Designing an antibody Fv against a GspE N-terminal domain

An arginine in a loop between helices is the most distinctive residue of this site, with charged and aromatic antibody side chains gathered around it. It belongs to the type II secretion system protein GspE N-terminal domain-containing protein of a Planctomycetota bacterium. Every structure and every effect on binding described here is computed, and none is measured.

Target sequence: MTTRAPRMKFGQIAIMLGFVDEEQLDEALRVQRETSARGGRHKLLGLVMLELGMIDNAALIEILKRYEELESSVDETL

Starting Fv: VH: QVQLVQSGAEVKKPGASVKVSCKASGYTSTNIGVVWVRQAPGQGLEWMGDLTDDDDQKFYSENFKGRVTMTRDTSTSTVYMELSSLRSEDTAVYYCARIDPIRHIVDHWGQGTLVTVSS VL: DIQMTQSPSSLSASVGDRVTITCQASQDIFFQLSWYQQKPGKAPKLLIYYALNLADGVPSRFSGSGSGQDYTLTISSLQPEDFATYYCLQTYGDPYTFGQGTKLEIK

The two are predicted to dock like this:
Amino acid sequence: MTTRAPRMKFGQIAIMLGFVDEEQLDEALRVQRETSARGGRHKLLGLVMLELGMIDNAALIEILKRYEELESSVDETL
Amino acid sequence: QVQLVQSGAEVKKPGASVKVSCKASGYTSTNIGVVWVRQAPGQGLEWMGDLTDDDDQKFYSENFKGRVTMTRDTSTSTVYMELSSLRSEDTAVYYCARIDPIRHIVDHWGQGTLVTVSS
Amino acid sequence: DIQMTQSPSSLSASVGDRVTITCQASQDIFFQLSWYQQKPGKAPKLLIYYALNLADGVPSRFSGSGSGQDYTLTISSLQPEDFATYYCLQTYGDPYTFGQGTKLEIK
């Protein structure tokens, strides 16, 4: 369990970097929830976005790298 | 630096069970996701199942349905795989490998555990 | 189940050669493919993740390419330490499935 302190989530970073808008994020989240509700394996939001054609491979990696950087700094500030 | 350390080699008779441990170190979290993969002598890699870090989901290969049980001890950061009703065909090296909690990729492997089943 | 077919099953090459190994999935897997190197008596080691991306600490002579159903691992200039068996793994669908492996022998 990571800390309770807020940190940027994958979707927020994807919007901040300009790869998706809020409507696309909402659709990706809905697809992710529907997959889980059918008993499927939980799939990363970025992989759902990739499958839906909202982002390409390069965008996925850029968002993941930013997310990892923020995870590292949050440990120190929290 | 993530490390997965597995229990030592085992020699078993047909019909017995084996329980292989996989202990994680170098983590900041005790609830690891793990894939179990086996490799018979001279053969390729065969997925057996996995235990996720989220919601403790378990996925088992149909080839092992009913014979594989995976469990977790979060106090020691250890995952176990038990294979029952052993046969000579179960002679293999058994690997655990970590599912990275951020990228959900299989990125670090244990050293492997040789299980030999002989009469 | 998603079948992963690797080609070739084995090959021999000289130091300095460019080597390519392919994996074909039985359906689209949307880049959810990793490449592993396994040396005799050792555990597999991650080389490439999400089809295109070099794992940390892996030499830059390794690269991945492809999309859809067809993916390729390339070694641009083969080194003696690259003698190994190579596997692809798809993680798009359940169950996860490996290719059958490609044994690379150095002449």

Numbering is sequential along each chain. H: and L: mark the heavy and light chains, and residues without a prefix are the target's. Initially, the arginine, R41, forms salt bridges with H:D50 and L:D94 and rests against H:F59 and L:Y96. CDR-H3 reaches L44 and the helix bearing Y67 and E68, while the light chain covers a largely nonpolar helical surface between L47 and L64. Each mutant is built from, and compared with, the best design so far, called the incumbent.

(1) The edit F to G at position L:30 gives a mutant predicted to bind worse than the incumbent. The phenylalanine in CDR-L1 lies against E51, whereas glycine only grazes L50. The loss probably reflects the missing side chain, since even a glutamate offers methylene groups for a ring to cover.

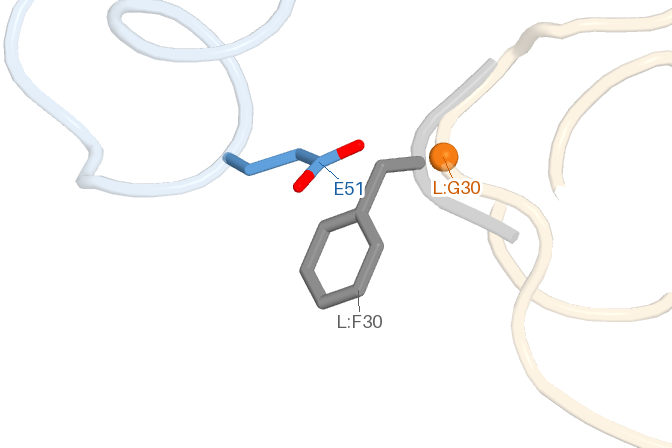
F to G at L:30 beside E51, with the old side chain gray, the new one orange and target residues blue, as in all close-ups. The close-ups each come from a single predicted structure, whose polar contacts are dashed; only those that persist from model to model count as bonds in the text.

(2) With N to L at L:53, D to N at L:94 and Y to R at L:96, modelled binding moves sharply downward. No reliable pose emerges. In the incumbent, L:N53 hydrogen-bonds to N57 and touches I61, while the other two residues hold R41. Removing a negative charge and adding a positive one beside an arginine is plausibly costly, although the edits cannot be separated.

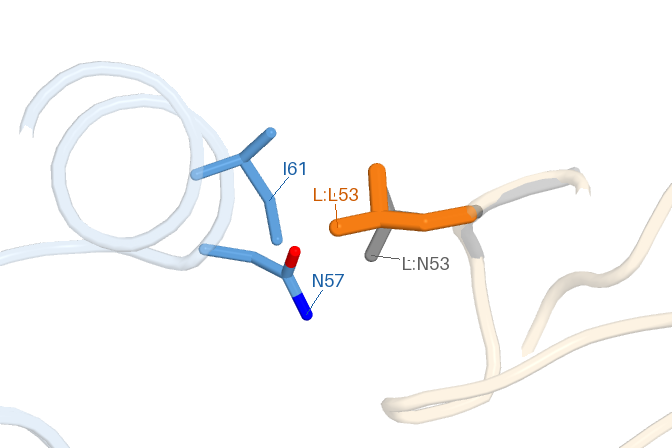
N to L at L:53 near N57 and I61, with the mutant laid onto the earlier design's pose.

(3) Applied to the incumbent, D to Y at position H:54 is predicted to favor binding. The short aspartate in CDR-H2 scarcely reaches H42, but tyrosine settles against it. A broad ring suits the flat face of a histidine, which likely explains the gain. This mutant becomes the incumbent.

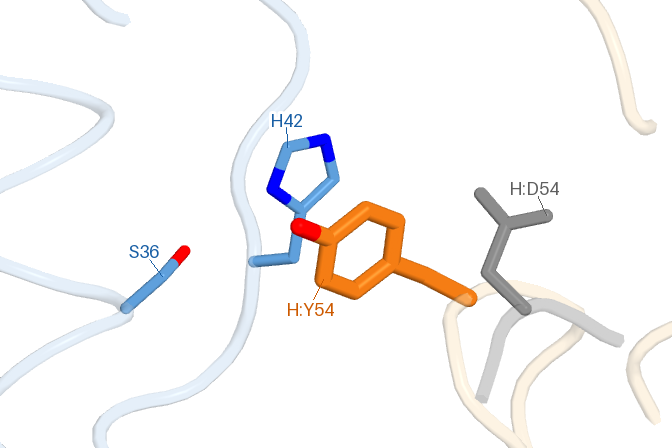
D to Y at H:54, shown with S36 and H42.

(4) Once I to L at H:102, R to Y at H:103 and Q to I at L:32 are made, the computed interaction is about as strong as before. H:L102 adds L64 to its contacts with Y67 and E68. H:Y103 also meets L64 and exchanges the salt bridge to E68 for a hydrogen bond. L:I32 keeps the glutamine's contact with L47, but L:Y50 loses its own. Gains and losses may cancel, and the incumbent stays.

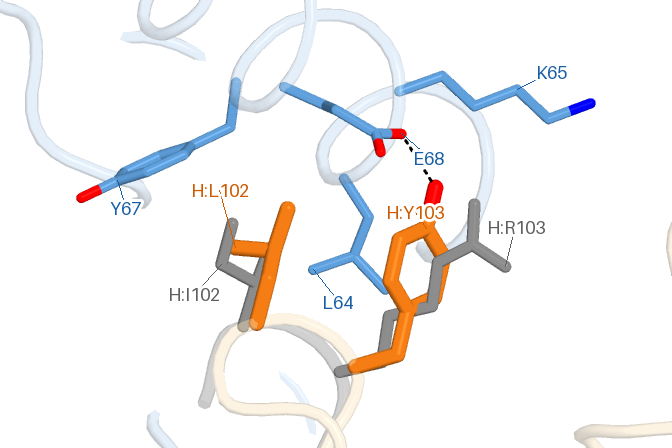
I to L at H:102 and R to Y at H:103, shown with L64, K65, Y67 and E68.

(5) With Y to N at H:54, F to M at L:30 and Y to P at L:49, the binder is predicted to hold the target far less tightly. The mutant cannot be placed with confidence. It gives up the rings lying on H42 and E51. L:Y49 only brushes I61 in the incumbent, but a proline, lacking an amide hydrogen, could disturb the framework leading into CDR-L2.

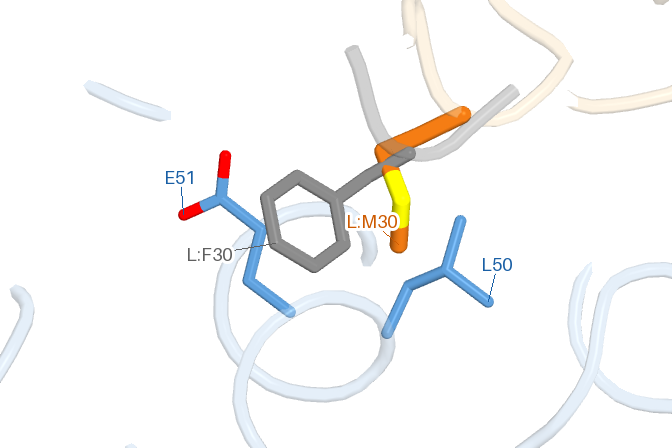
F to M at L:30, shown with L50 and E51.

(6) The pair H to R at H:104 and L to D at L:52 is predicted to bind better than the incumbent. Arginine keeps the histidine's packing against L44 and is long enough to hydrogen-bond to the backbone of H42. L:D52 largely withdraws from N57, which the leucine touched. Elsewhere, L:Y92 replaces L:Y50 against L47, and L:N53 loses its hydrogen bond to N57. The arginine's reach may help, but neither edit is isolated. Both are carried forward.

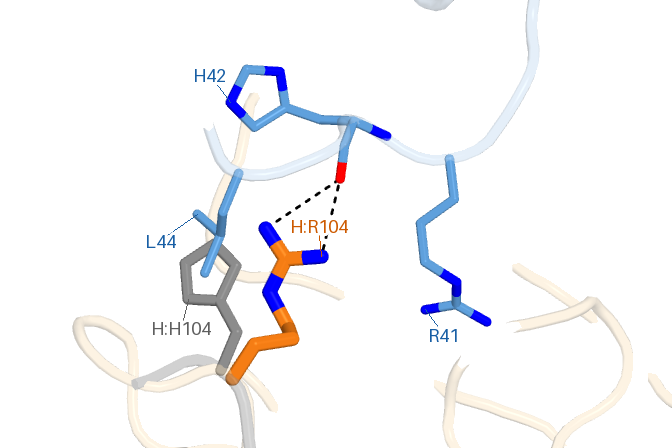
H to R at H:104, shown with R41, H42 and L44.

(7) After Q to D at H:57, Y to Q at L:50 and Y to K at L:96, modelled binding falls steeply. There is no trustworthy pose to inspect. H:Q57 normally hydrogen-bonds to the backbone of G40 and H42, and aspartate is shorter and has no side-chain donor. Glutamine is a poor substitute for the ring covering L60, I61 and L64, and lysine brings a like charge toward R41. Any of these could contribute.

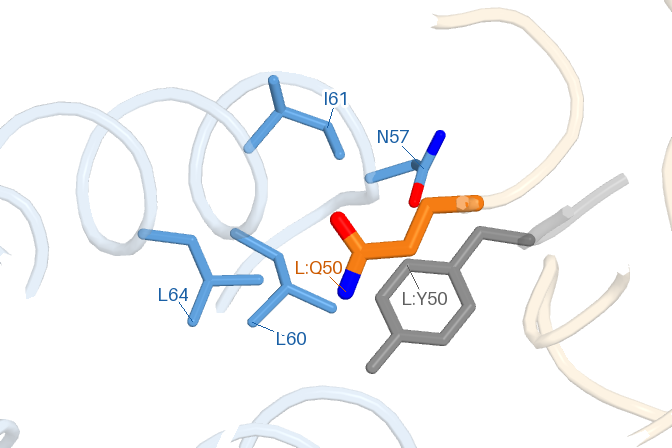
Y to Q at L:50, shown with N57, L60, I61 and L64.

(8) Applied to the incumbent, R to Y at position H:104 disfavors predicted binding. Tyrosine makes only glancing contact with H42 and L44, and the backbone hydrogen bond disappears. The light chain also shifts, as L:Y92 cedes its L47 contact to L:Y50 and its E51 hydrogen bond to L:Q32. A rigid ring seems to fit here less well than a long, flexible side chain.

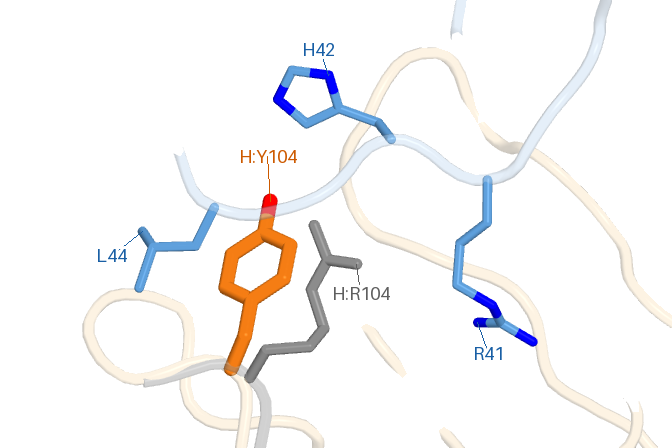
R to Y at H:104, shown with R41, H42 and L44.

(9) Once I to L at position H:32 is made, the modelled interaction is essentially preserved. Neither residue makes lasting contact with the target, so this conservative exchange in CDR-H1 presumably has little to act on. It is not retained.

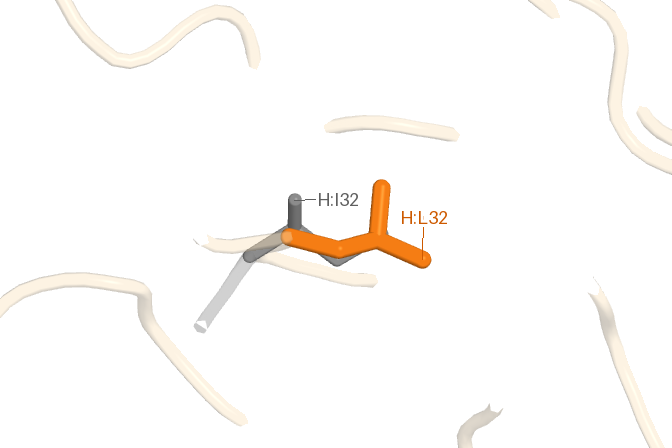
I to L at H:32, with no target residue close enough to be drawn.

(10) With F to Y at L:30 and Q to A at L:32, the binder is expected to bind much less tightly. Yet tyrosine still lies on E51 and alanine still touches L47. New hydrogen bonds even appear, from H:Y54 and L:D94 to the loop backbone and from L:D52 to N57. The contacts do not explain this result.

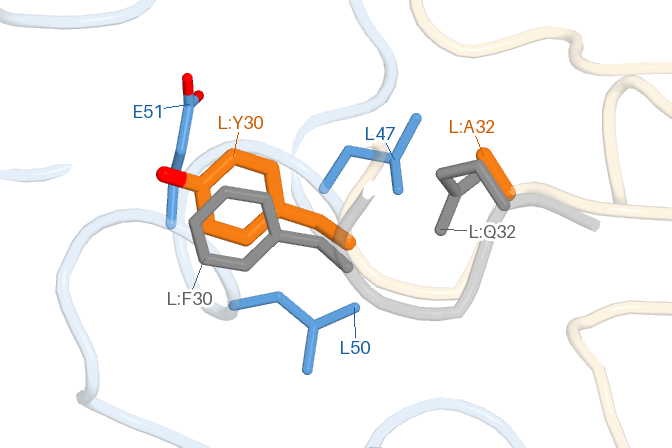
F to Y at L:30 and Q to A at L:32, shown with L47, L50 and E51.

(11) The mutant combining Q to E at H:57 with R to G at H:104 is predicted to be worse than the incumbent. Glutamate keeps the hydrogen bond to the backbone of H42 but loses that to G40, perhaps because it lacks glutamine's donor group. Glycine gives up the arginine's hydrogen bond and nearly all contact with L44. L:Y92 again yields to L:Y50 and L:Q32, the latter also bonding to K43. Both edits thin the hold on the loop.

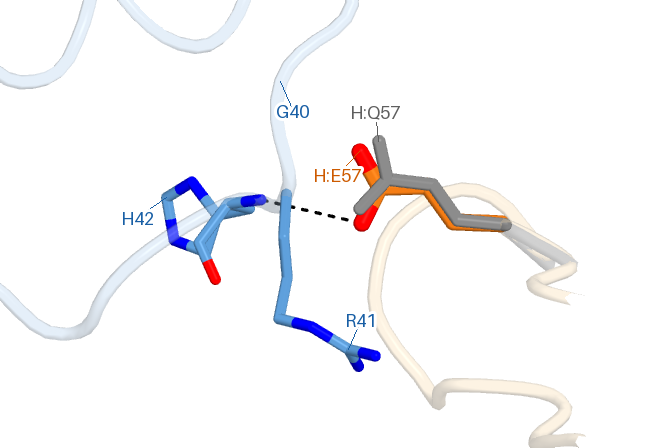
Q to E at H:57, shown with G40, R41 and H42.

(12) Following Y to T at H:54 and F to D at H:59, computed binding declines. Threonine has no stable contact where tyrosine met H42. Aspartate hardly reaches R41, whereas phenylalanine covered both it and G40. Although an acid near an arginine looks attractive, no salt bridge forms, and the result suggests that this side of the loop prefers broad packing surfaces.

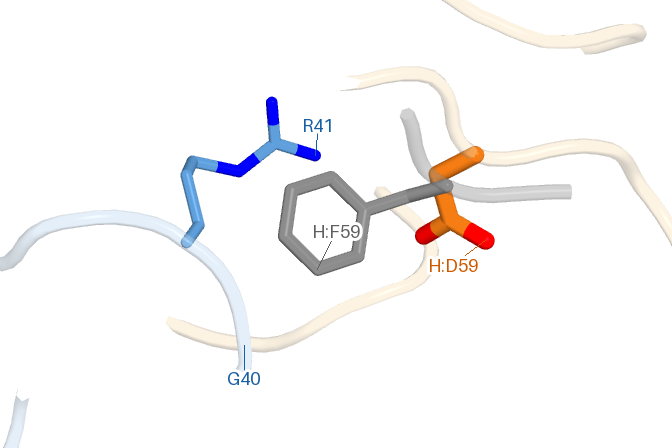
F to D at H:59, shown with G40 and R41.

(13) On its own, R to N at position H:104 is predicted to disfavor binding. Asparagine still packs against L44 but makes no hydrogen bond to the backbone of H42. As with tyrosine and glycine, the replacement lacks arginine's combination of length, flexibility and positive charge, and touching L44 is apparently not enough.

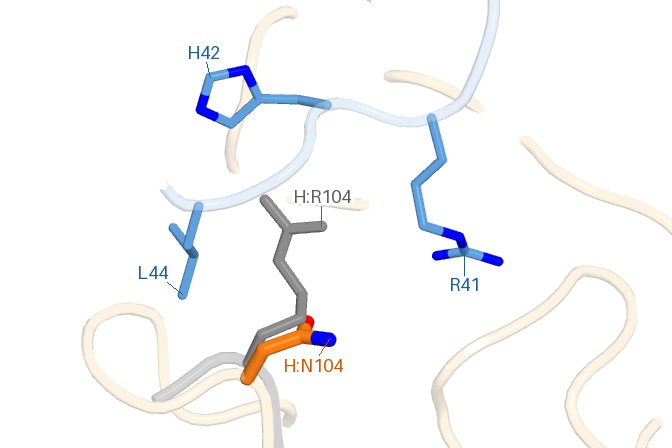
R to N at H:104, shown with R41, H42 and L44.

(14) Once F to E at H:59, F to Y at L:30 and F to L at L:31 are made, the predicted interaction is severely undermined. No dependable pose is found. The original phenylalanines cover G40 and R41, E51, and L50 and N57, respectively, so the loop and helical contacts are altered together. Tyrosine at L:30 also features in mutant 10, which makes it suspect without establishing its role.

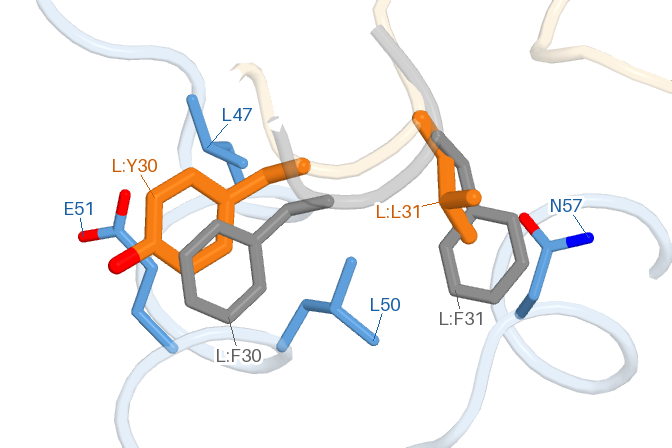
F to Y at L:30 and F to L at L:31, shown with L47, L50, E51 and N57.

(15) With Y to F at position L:92, the binder appears, in the model, to bind less tightly. The ring stays on E51, but the hydrogen bond to it and the contact with L47 are lost, as is the bond from H:R104 to H42. New hydrogen bonds from the L:F92 backbone to K43 and from L:Q32 to K43 and E51 do not compensate, nor does the return of L:Y50 to L47. Since only a hydroxyl is removed, that group probably anchors the ring.

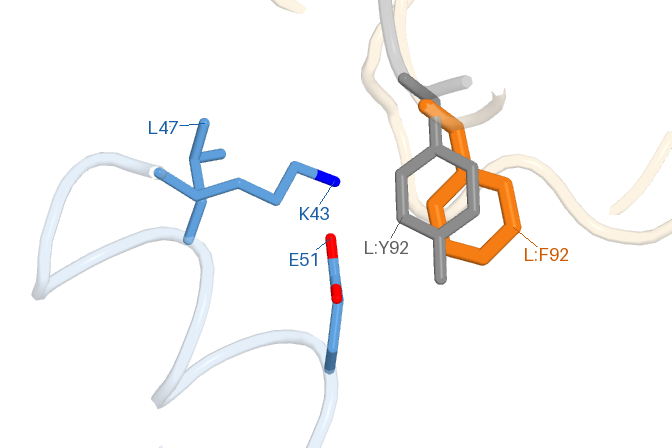
Y to F at L:92, shown with K43, L47 and E51.

(16) The edit I to L at position H:102, now made alone, is predicted to be roughly equivalent to the incumbent. Isoleucine here touches Y67, while leucine reaches L64 and E68 as well. The wider contact brings no clear benefit, suggesting that either aliphatic shape serves, and isoleucine remains.

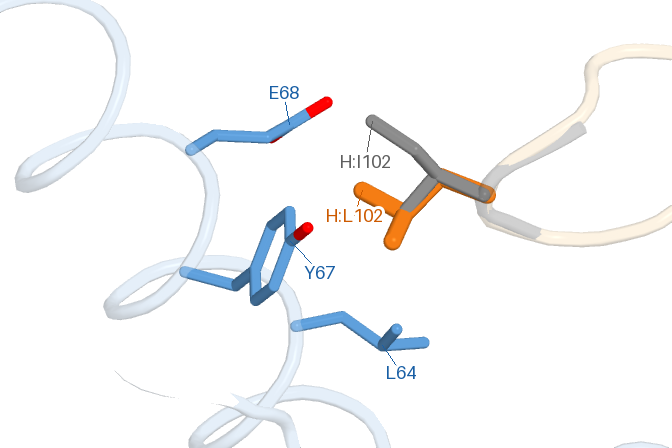
I to L at H:102, shown with L64, Y67 and E68.

(17) After R to Y at H:103, G to S at L:93 and P to T at L:95, modelled binding moves upward. Tyrosine keeps the contact with L64 and replaces the salt bridge to E68 with packing and a hydrogen bond. L:S93 just grazes R41, and position L:95 stays off the target. Between them, L:D94 trades its salt bridge for backbone-mediated hydrogen bonds with R41 and contact with G40, hinting at a reshaped CDR-L3. H:R104 loses its bond to H42. No single edit can be credited, particularly as H:Y103 brings no net gain in mutant 4. All three are kept.

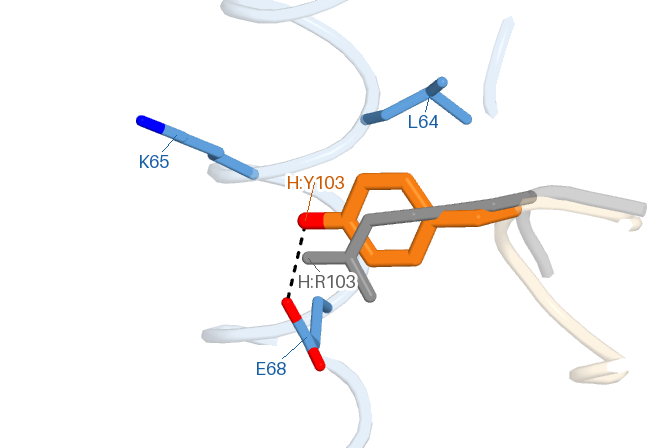
R to Y at H:103, shown with L64, K65 and E68.

Mutant 17 is the best design overall. It carries H:Y54, H:Y103, H:R104, L:D52, L:S93 and L:T95, has a confidently modelled interface, and is predicted to bind far better than the starting Fv.

Final Fv: VH: QVQLVQSGAEVKKPGASVKVSCKASGYTSTNIGVVWVRQAPGQGLEWMGDLTDYDDQKFYSENFKGRVTMTRDTSTSTVYMELSSLRSEDTAVYYCARIDPIYRIVDHWGQGTLVTVSS VL: DIQMTQSPSSLSASVGDRVTITCQASQDIFFQLSWYQQKPGKAPKLLIYYADNLADGVPSRFSGSGSGQDYTLTISSLQPEDFATYYCLQTYSDTYTFGQGTKLEIK

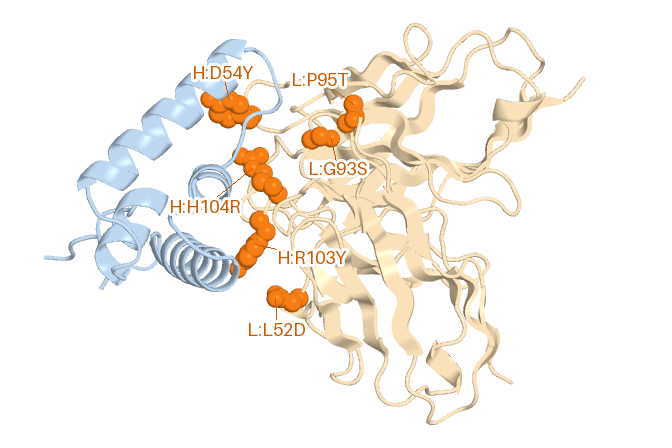
The final complex, with the target pale blue, the binder pale orange and side chains that differ from the start as orange spheres.

At the target's loop, the predictions favor enclosing R41 with an acid at H:50 and rings at H:59 and L:96, with L:D94 and H:Q57 bonding to the backbone. Tyrosine at H:54, against H42, is the one improvement traced to a single edit. Beside L44, arginine at H:104 is preferred to tyrosine or asparagine, although its hydrogen bond is absent from the final model and may not be the whole reason.

On the helices, they favor phenylalanine at L:30 and a hydroxyl-bearing ring at L:92 against E51. The best design also keeps L:Q32 on L47, L:F31 on L50 and N57, and L:Y50 across L60, I61 and L64. Either isoleucine or leucine serves at H:102, and E68 accepts a neutral hydrogen-bonding partner at H:103.

The predictions argue against stripping the side chain from L:30 or the hydroxyl from L:92. With less certainty, because the edits come in groups, they also argue against a positive charge at L:96, acids at H:57 or H:59, proline at L:49, and small or polar replacements for the rings that cover the loop and helices.